Notes on a nanobody at the hydrophobic face of a thioredoxin family protein

The target is a thioredoxin family protein from an unclassified Avibacterium, and the chain shown may be only one domain of it. The binder is a nanobody, a single antibody domain that reads its target mainly through three loops, CDR1, CDR2 and CDR3. Residues are numbered straight along each chain as shown, not by an antibody scheme.

The site poses a mixed chemical problem. Its middle is greasy: target L66 and F68 sit beside I55, A56, A62 and G63, and a binder must cover them with side chains that fit. Around this patch the surface turns polar, with T69, H87, R84, Q85 and R90 of the target offering hydrogen bonds or positive charge. A good binder has to bury the first group without leaving the second unsatisfied.

The target sequence: MKKATSLAEVERHITEHDLSLVYITAPKCGVCSVLHHKLKNFAEREQLAVIEADIAQLPSLAGRFLVFTAPTLLLFWKQQEILRQAHFIRLNDFGAKLSSYQDLSY

The starting binder sequence: QVQLQESGGGLVQPGGSLRLSCAASGRIPGLLAMSWFRQAPGKEREFVAVASWDPPHTFYADSVQGRFTVSRDDAKNTVYLQMNSLKPEDTAVYYCAITTLVGGTPRIGYWGQGTQVTVSA

Here is the predicted structure of the unmutated complex.
Amino acid sequence: MKKATSLAEVERHITEHDLSLVYITAPKCGVCSVLHHKLKNFAEREQLAVIEADIAQLPSLAGRFLVFTAPTLLLFWKQQEILRQAHFIRLNDFGAKLSSYQDLSY
Amino acid sequence: QVQLQESGGGLVQPGGSLRLSCAASGRIPGLLAMSWFRQAPGKEREFVAVASWDPPHTFYADSVQGRFTVSRDDAKNTVYLQMNSLKPEDTAVYYCAITTLVGGTPRIGYWGQGTQVTVSA
């Protein structure tokens, strides 16, 4: 899973993919490592582009995405945020949302 | 009803310091974070700093990193913004905001009325 080194890299990720995930983490997040593994498997199965960003390394993420807790998972379709969850993230909800948009993407 | 009251704004010289307070009245169900935003005349409101509750982290905009410190007093439902090394560019109305979790979605649920900070020679 690609890890961003700048906010510009996150913006390019959103721009370069019709459907993409942005996974925002923070230090001292007990569930973030477990979710990282589940999310990697989910993204591989769905063939979905994912970028990880640590908000402590990239504090500008807080202002850009209004993300103030971790973990937070954002789903983008053609540069528009269409789903976000934080704290306790249910990947099944993301899978359901993707199915609606993957049917349209061809 | 949750109400937010900012205080501590004022006029200060460049290089000076101010401490803002934001006190929340009432119960805050689903509290995730308290944050500071600012809006200069003719500009969009911008993020300044946040203190989150679970997990407990602080984050800052690049423009204030190293100069501003956010802290909280959980017993008083109060968050503070210590502003050091103030610059004319920090002149703005500063707003306190509360983020709550609604149906798994984090959103800003409450805004304060704002306090003016003016930095000029």
């Amino acid at each position: 899973m690609k890890k961003a080194t700048s906010l510009a890299e996150v913006e390019r990720h959103i721009t370069e993919h019709d459907l993409s995930l942005v996974y925002i983490t923070a230090p001292k997040c007990g569930v973030c490592s477990v979710l990282h593994h589940k999310l990697k498997n989910f993204a591989e199965r769905e063939q979905l582009a994912v970028i990880e960003a640590d908000i402590a390394q990239l504090p500008s993420l807080a202002g850009r995405f209004l993300v103030f807790t971790a973990p937070t998972l954002l789903l983008f379709w053609k540069q528009q945020e269409i789903l976000r969850q934080a704290h306790f993230i249910r990947l099944n909800d993301f899978g359901a949302k993707l199915s609606s948009y993957q049917d349209l993407s061809y | 009803q949750v109400q937010l009251q900012e205080s501590g704004g004022g006029l200060v010289q460049p290089g000076g310091s101010l401490r803002l307070s934001c006190a929340a009245s009432g119960r805050i169900p689903g509290l995730l974070a308290m944050s500071w935003f600012r809006q200069a005349p003719g500009k969009e409101r911008e993020f300044v700093a946040v203190a989150s509750w679970d997990p407990p982290h602080t984050f800052y905009a690049d423009s204030v990193q190293g100069r501003f410190t956010v802290s909280r007093d959980d017993a008083k439902n109060t968050v503070y913004l210590q502003m050091n090394s103030l610059k004319p560019e920090d002149t703005a109305v500063y707003y306190c905001a509360i983020t709550t979790l609604v149906g798994g979605t984090p959103r800003i649920g409450y805004w304060g009325q704002g306090t003016q900070v003016t930095v000029s020679a």

In the starting design, F37 and F47 of the binder's framework and A33 and V50 of its loops all lie against target F68. L32 covers target T69, and F59 reaches target I55 and A56. On the polar side, the backbone of D54 hydrogen-bonds to target T69, the side chain of H57 hydrogen-bonds to the backbone of target P27, and G104 pairs with target A86, backbone to backbone. T105 and P106 rest on target R84.

Everything here, structures and outcomes alike, is a prediction model's opinion of the interface and not a laboratory measurement. Each variant is compared with the parent, meaning the best design so far.

We begin in CDR3. T99D is predicted to render the binder less sticky toward the target. In the parent, T99 makes only slight contact with target F68. The model finds no placement of the D99 variant that it trusts, so there are no new contacts to compare. A likely reason is charge: aspartate puts a negative group beside an aromatic ring in a greasy setting. The parent stays as it is.

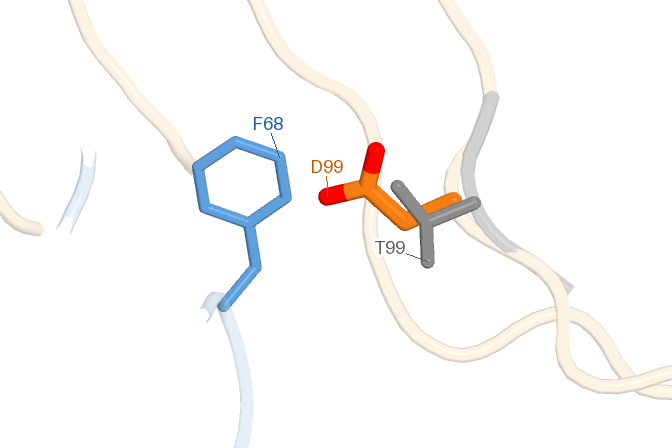
Close-up of T99D, laid onto the earlier design's pose, with the old side chain in gray, the new one in orange and target F68 in blue. The close-ups each come from a single predicted structure, whose polar contacts are dashed; the description keeps to bonds found in a majority of the models.

The complex between the target and the L32I variant is predicted to be tighter than the parent's. This CDR1 residue covers target T69 before the mutation and still does so after it. The one recorded gain lies elsewhere, where binder H57 now also touches target A26. Leucine and isoleucine are equally greasy and differ only in where they branch, so the contacts explain little of the improvement. L32I is carried forward, and the parent now has I32.

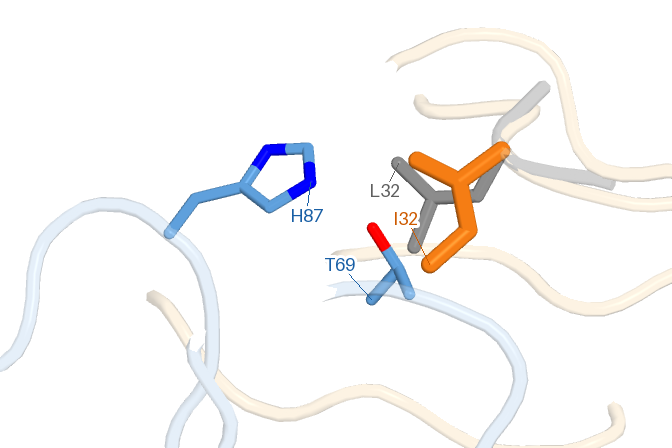
Close-up of L32I, with target T69 and H87 drawn.

Following V50F, the target is predicted to be bound far worse than by the parent. V50, in CDR2, lies directly against target F68. With phenylalanine there, the model no longer commits to a docked arrangement. The probable trouble is size, since an aromatic ring needs much more room than valine in a place that is already packed. V50 is kept.

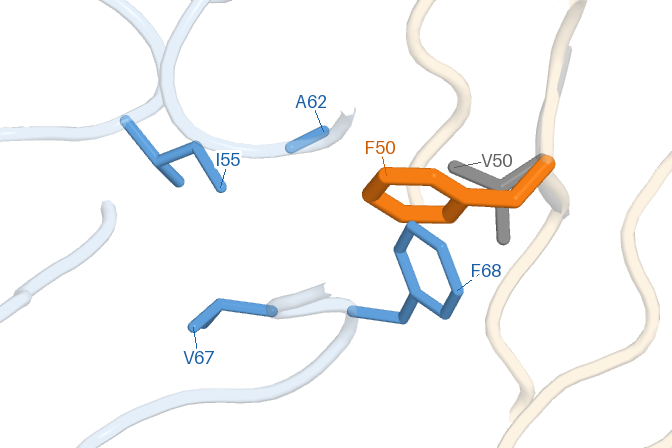
Close-up of V50F, laid onto the earlier design's pose, with target I55, A62, V67 and F68 drawn.

Looking at S52G, the predicted binding verdict is strongly unfavorable. S52, also in CDR2, only grazes target F68 in this parent, so little direct contact is at stake. Even so, the model loses confidence in the whole pose. Glycine removes the side chain and makes the backbone more flexible, which may unsettle the loop, but the contacts themselves do not account for so large a drop. The parent is unchanged.

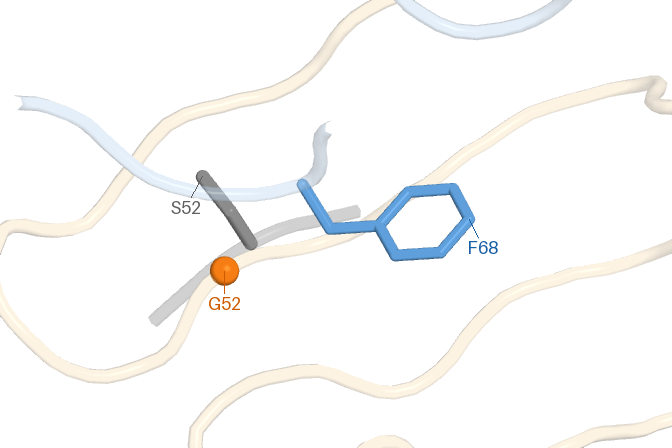
Close-up of S52G, with target F68 drawn.

With T99Y, the binder is predicted to hold the target much less firmly. This is the CDR3 position where aspartate has already been tried. Tyrosine carries no charge and could in principle suit an aromatic neighbor such as target F68, yet again no trustworthy pose emerges. Bulk is the likely objection this time. Taken together, the two variants suggest that the position prefers something both small and uncharged, as threonine is. T99 remains.

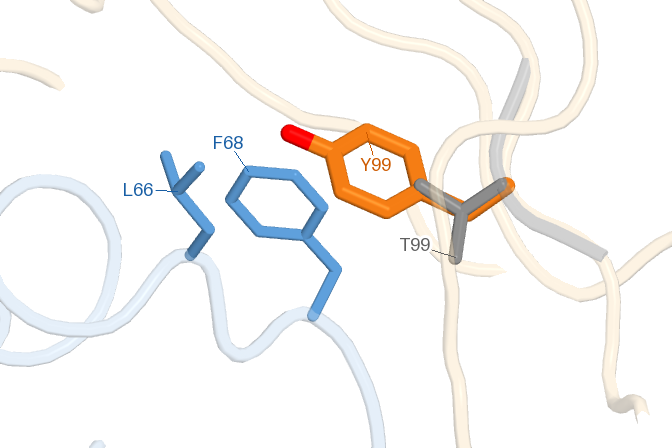
Close-up of T99Y, laid onto the earlier design's pose, with target L66 and F68 drawn.

On the matter of L101V, binding is predicted to suffer. In the parent, L101 of CDR3 lies against target A86 and H87. Valine is just as greasy but shorter, and the model cannot place the variant with confidence. The simplest inference is reach: the shorter side chain may not cover these two target residues as well. L101 stays.

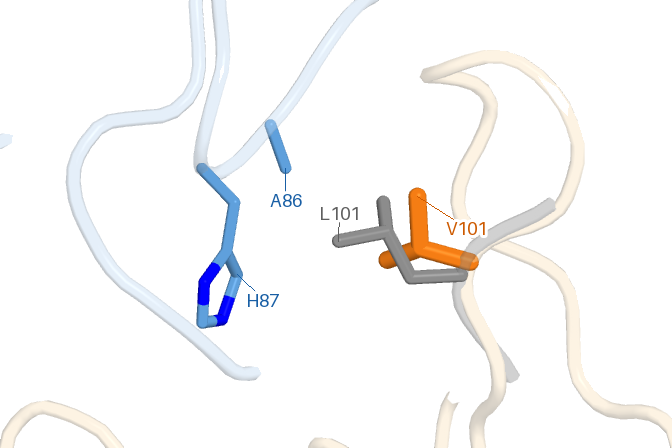
Close-up of L101V, with target A86 and H87 drawn.

H57M, in CDR2, is predicted to render the binder far stickier toward the target. In the parent, H57 touches target A26 and P27, and its side chain hydrogen-bonds to the backbone of P27. M57 gives all of that up and lies against target I55 instead. Elsewhere, binder A33 settles onto target F68 and the side chain of S52 gains a hydrogen bond to the backbone of F68, while binder F47 loses target A62. A flexible, greasy side chain plausibly suits this edge of the patch better than a polar ring, even at the price of a hydrogen bond. H57M is carried forward.

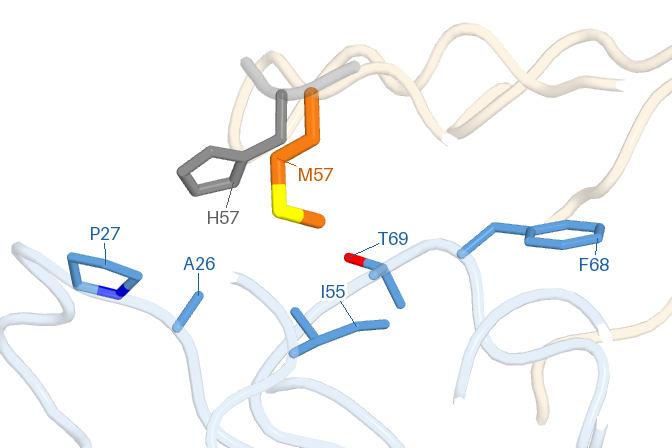
Close-up of H57M, with target A26, P27, I55, F68 and T69 drawn.

The complex between the target and the V50P variant is predicted to be far looser than the parent's. V50 lies on target F68, whereas P50 makes no lasting contact with the target at all. The whole binder shifts: I32 leaves target T69, F37 trades target L66 for G63, and F47 trades target F68 for P59 and A62. Proline is rigid and restricts the backbone, which may be what displaces the loop. Neither the larger phenylalanine nor the stiffer proline replaces valine here, and V50 is kept.

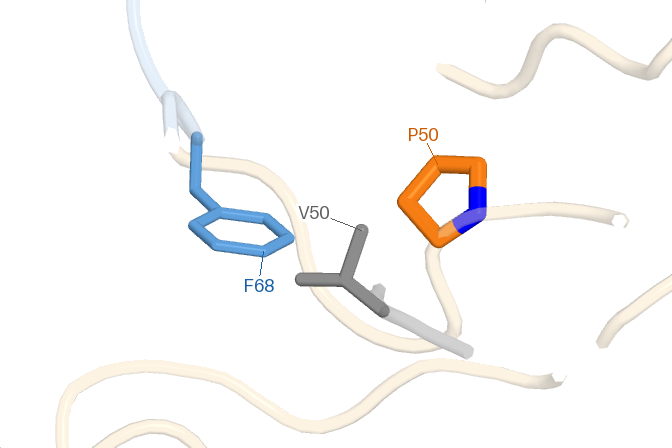
Close-up of V50P, with target F68 drawn.

Following G103W, the target is predicted to be bound about as well as by the parent. G103 sits in CDR3 and has no steady contact with the target. In the variant, the backbone of W103 hydrogen-bonds to target R90, but the large new ring finds no steady partner of its own. A side chain that gains no contact would be expected to add little, and that fits the result. With no improvement, the glycine stays.

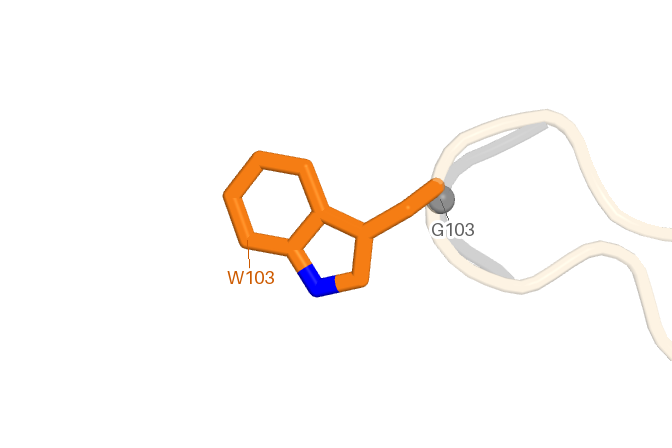
Close-up of G103W, where no target residue is close enough to be drawn.

Looking at S35M, the predicted binding verdict is strongly unfavorable. S35 belongs to CDR1 and barely reaches target F68. M35 lies squarely against that ring, and binder F47 also gains target A62, so on paper the greasy contact grows. The recorded loss is that of binder M57 from target I55. A likely reading is that methionine is too large for a crowded spot and pushes its neighbors aside, which more contact with F68 does not repay. S35 is retained.

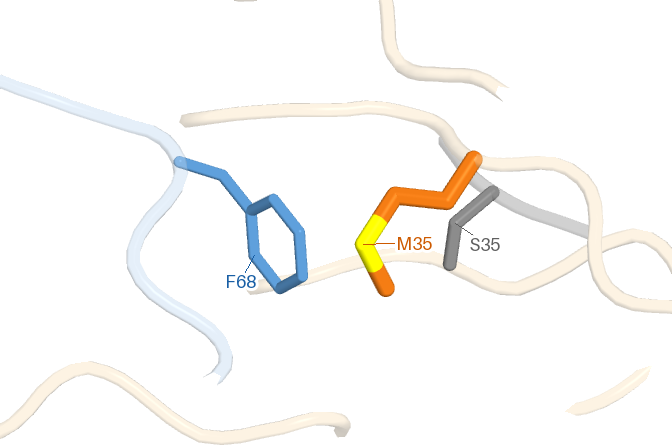
Close-up of S35M, with target F68 drawn.

With A33P, the binder is predicted to hold the target much less firmly. A33, in CDR1, is a small residue lying on target F68. Once proline takes its place, the model offers no pose worth trusting. Proline is somewhat larger and fixes the backbone more rigidly, and either property could disturb a loop that sits this close to the ring. The parent keeps A33.

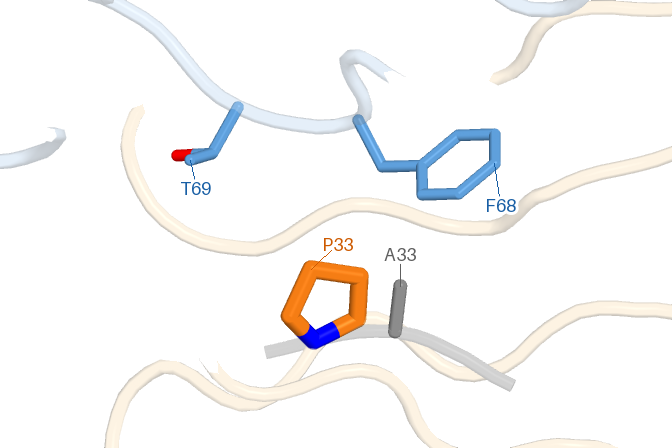
Close-up of A33P, with target F68 and T69 drawn.

On the matter of P55L, binding is predicted to improve. P55, in CDR2, only brushes target A26, T69 and A70. L55 lies firmly on T69 and A70. Next to it, D54 still hydrogen-bonds to target T69 and H87, but now through its side chain and not its backbone. Binder F47 adds target L66, while M57 lets go of target I55. The likely benefit is a longer, more flexible greasy side chain that covers surface the proline leaves mostly bare. P55L is carried forward.

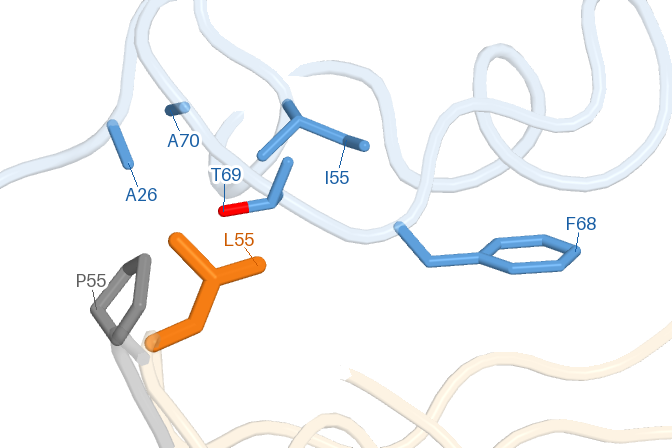
Close-up of P55L, with target A26, I55, F68, T69 and A70 drawn.

S52A is predicted to render the binder no more or less sticky toward the target. In the present parent, the side chain of S52 hydrogen-bonds to the backbone of target F68. A52 cannot do this and merely grazes F68, and binder L55 also loses target A70. That these losses cost nothing overall suggests that the hydroxyl is not essential. Glycine, tried here in an earlier parent, fares far worse, so a small side chain may matter more than the hydrogen bond. S52 stays.

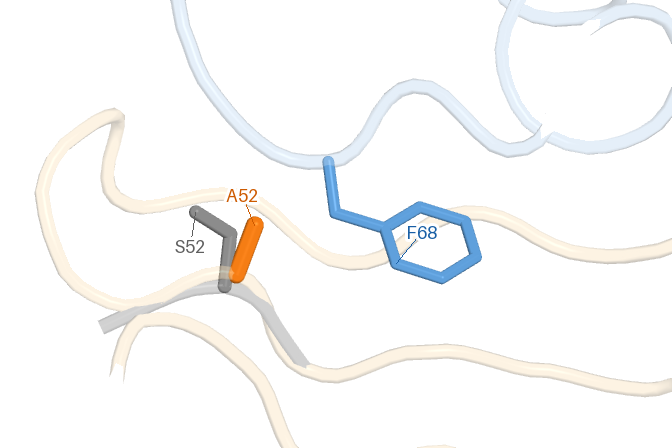
Close-up of S52A, with target F68 drawn.

The complex between the target and the G104S variant is predicted to be about as tight as the parent's. G104, in CDR3, pairs with target A86 backbone to backbone, and S104 keeps that pairing. Its side chain also touches target Q85 and hydrogen-bonds to the backbone of target F88. Extra polar contact brings no visible gain, perhaps because the backbone pairing already does most of the work here. The glycine is kept.

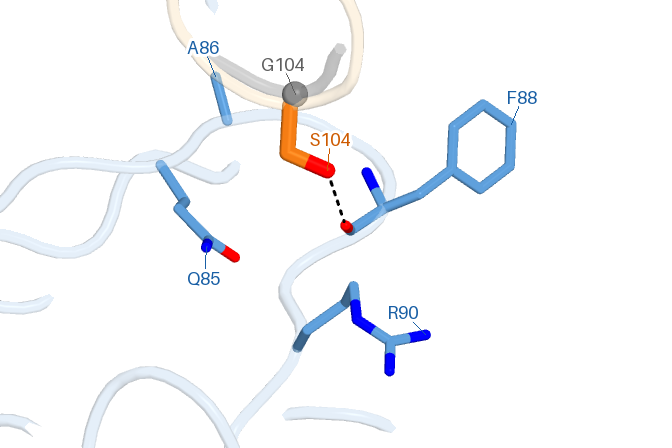
Close-up of G104S, with target Q85, A86, F88 and R90 drawn.

Following G104D, the target is predicted to be bound about as well as by the parent. The backbone pairing with target A86 survives again. D104 touches target Q85 and R90 and forms a salt bridge with R90, and binder I32 gains target F68. However, the new negative charge also lies close to target D93, which is negative too. That repulsion may offset the attraction to R90. G104 remains.

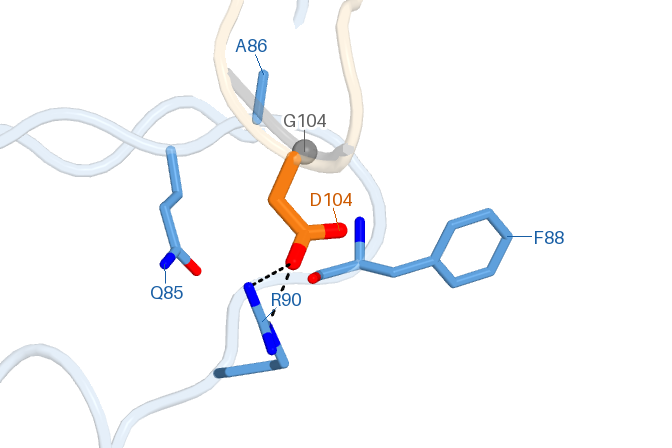
Close-up of G104D, with target Q85, A86, F88 and R90 drawn.

Looking at G104Y, the predicted binding verdict is neutral. Y104 spreads over target Q85, F88 and R90, keeps the backbone pairing with A86, and is accompanied by a new hydrogen bond from the side chain of T105 to the backbone of target R84. Despite all this added contact, the prediction does not move. Small, charged and aromatic side chains thus come out level at this position, which fits the idea that the shared backbone pairing is what counts. The parent is unchanged.

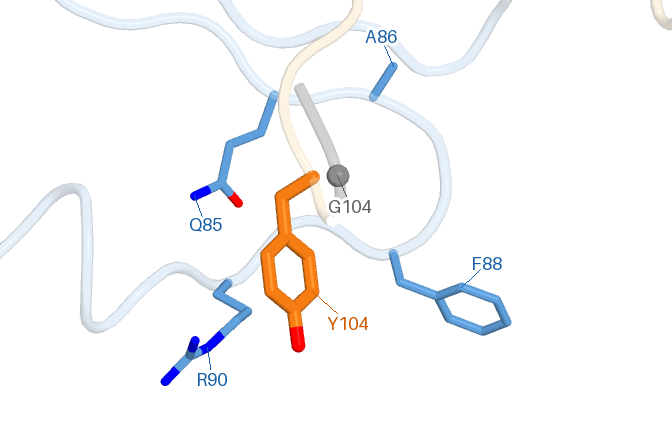
Close-up of G104Y, with target Q85, A86, F88 and R90 drawn.

The best design is therefore the starting nanobody with L32I, H57M and P55L, and it is predicted to bind far better than the start. The model is confident of this interface, although whether the protein really binds is unknown.

The final binder sequence: QVQLQESGGGLVQPGGSLRLSCAASGRIPGLIAMSWFRQAPGKEREFVAVASWDLPMTFYADSVQGRFTVSRDDAKNTVYLQMNSLKPEDTAVYYCAITTLVGGTPRIGYWGQGTQVTVSA

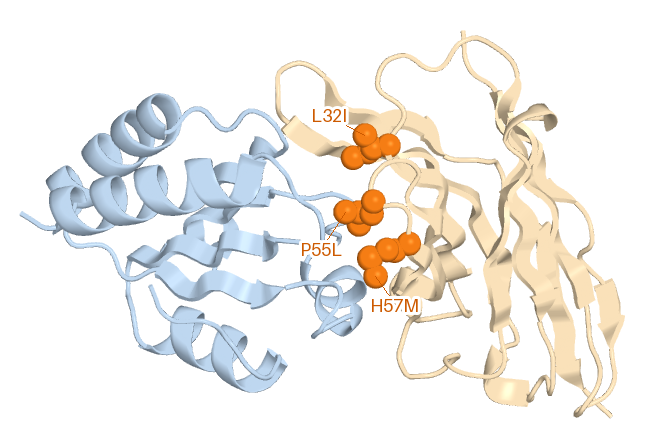
The whole final complex, with the target in pale blue, the binder in pale orange and the side chains that differ from the start as orange spheres.

What, then, does this target want from a binder? Above all, the predictions favor a close, greasy fit around target F68. Valine suits position 50, where both phenylalanine and proline fail badly. Alanine suits position 33 better than proline, and serine suits position 35 better than methionine. Position 52 accepts serine or alanine, but glycine looks risky there. Position 99 favors a small, uncharged residue. F37 and F47 also cover this patch, but no variant tests them.

Toward the edges, longer greasy side chains do well: leucine at 55 over target T69 and A70, methionine at 57 near target I55 and A56, and leucine at 101 beside target H87. Isoleucine at 32 is favored over leucine, for reasons the contacts do not make clear. D54 supplies hydrogen bonds to target T69 and H87 and seems worth keeping, though it too is untested.

On the rim near target Q85 and R90, positions 103 and 104 tolerate change without rewarding it, as long as the backbone pairing of residue 104 with target A86 survives. The things to avoid are bulk pressed against target F68, charge at position 99, proline at 33 or 50, and the assumption that more contact always means tighter predicted binding.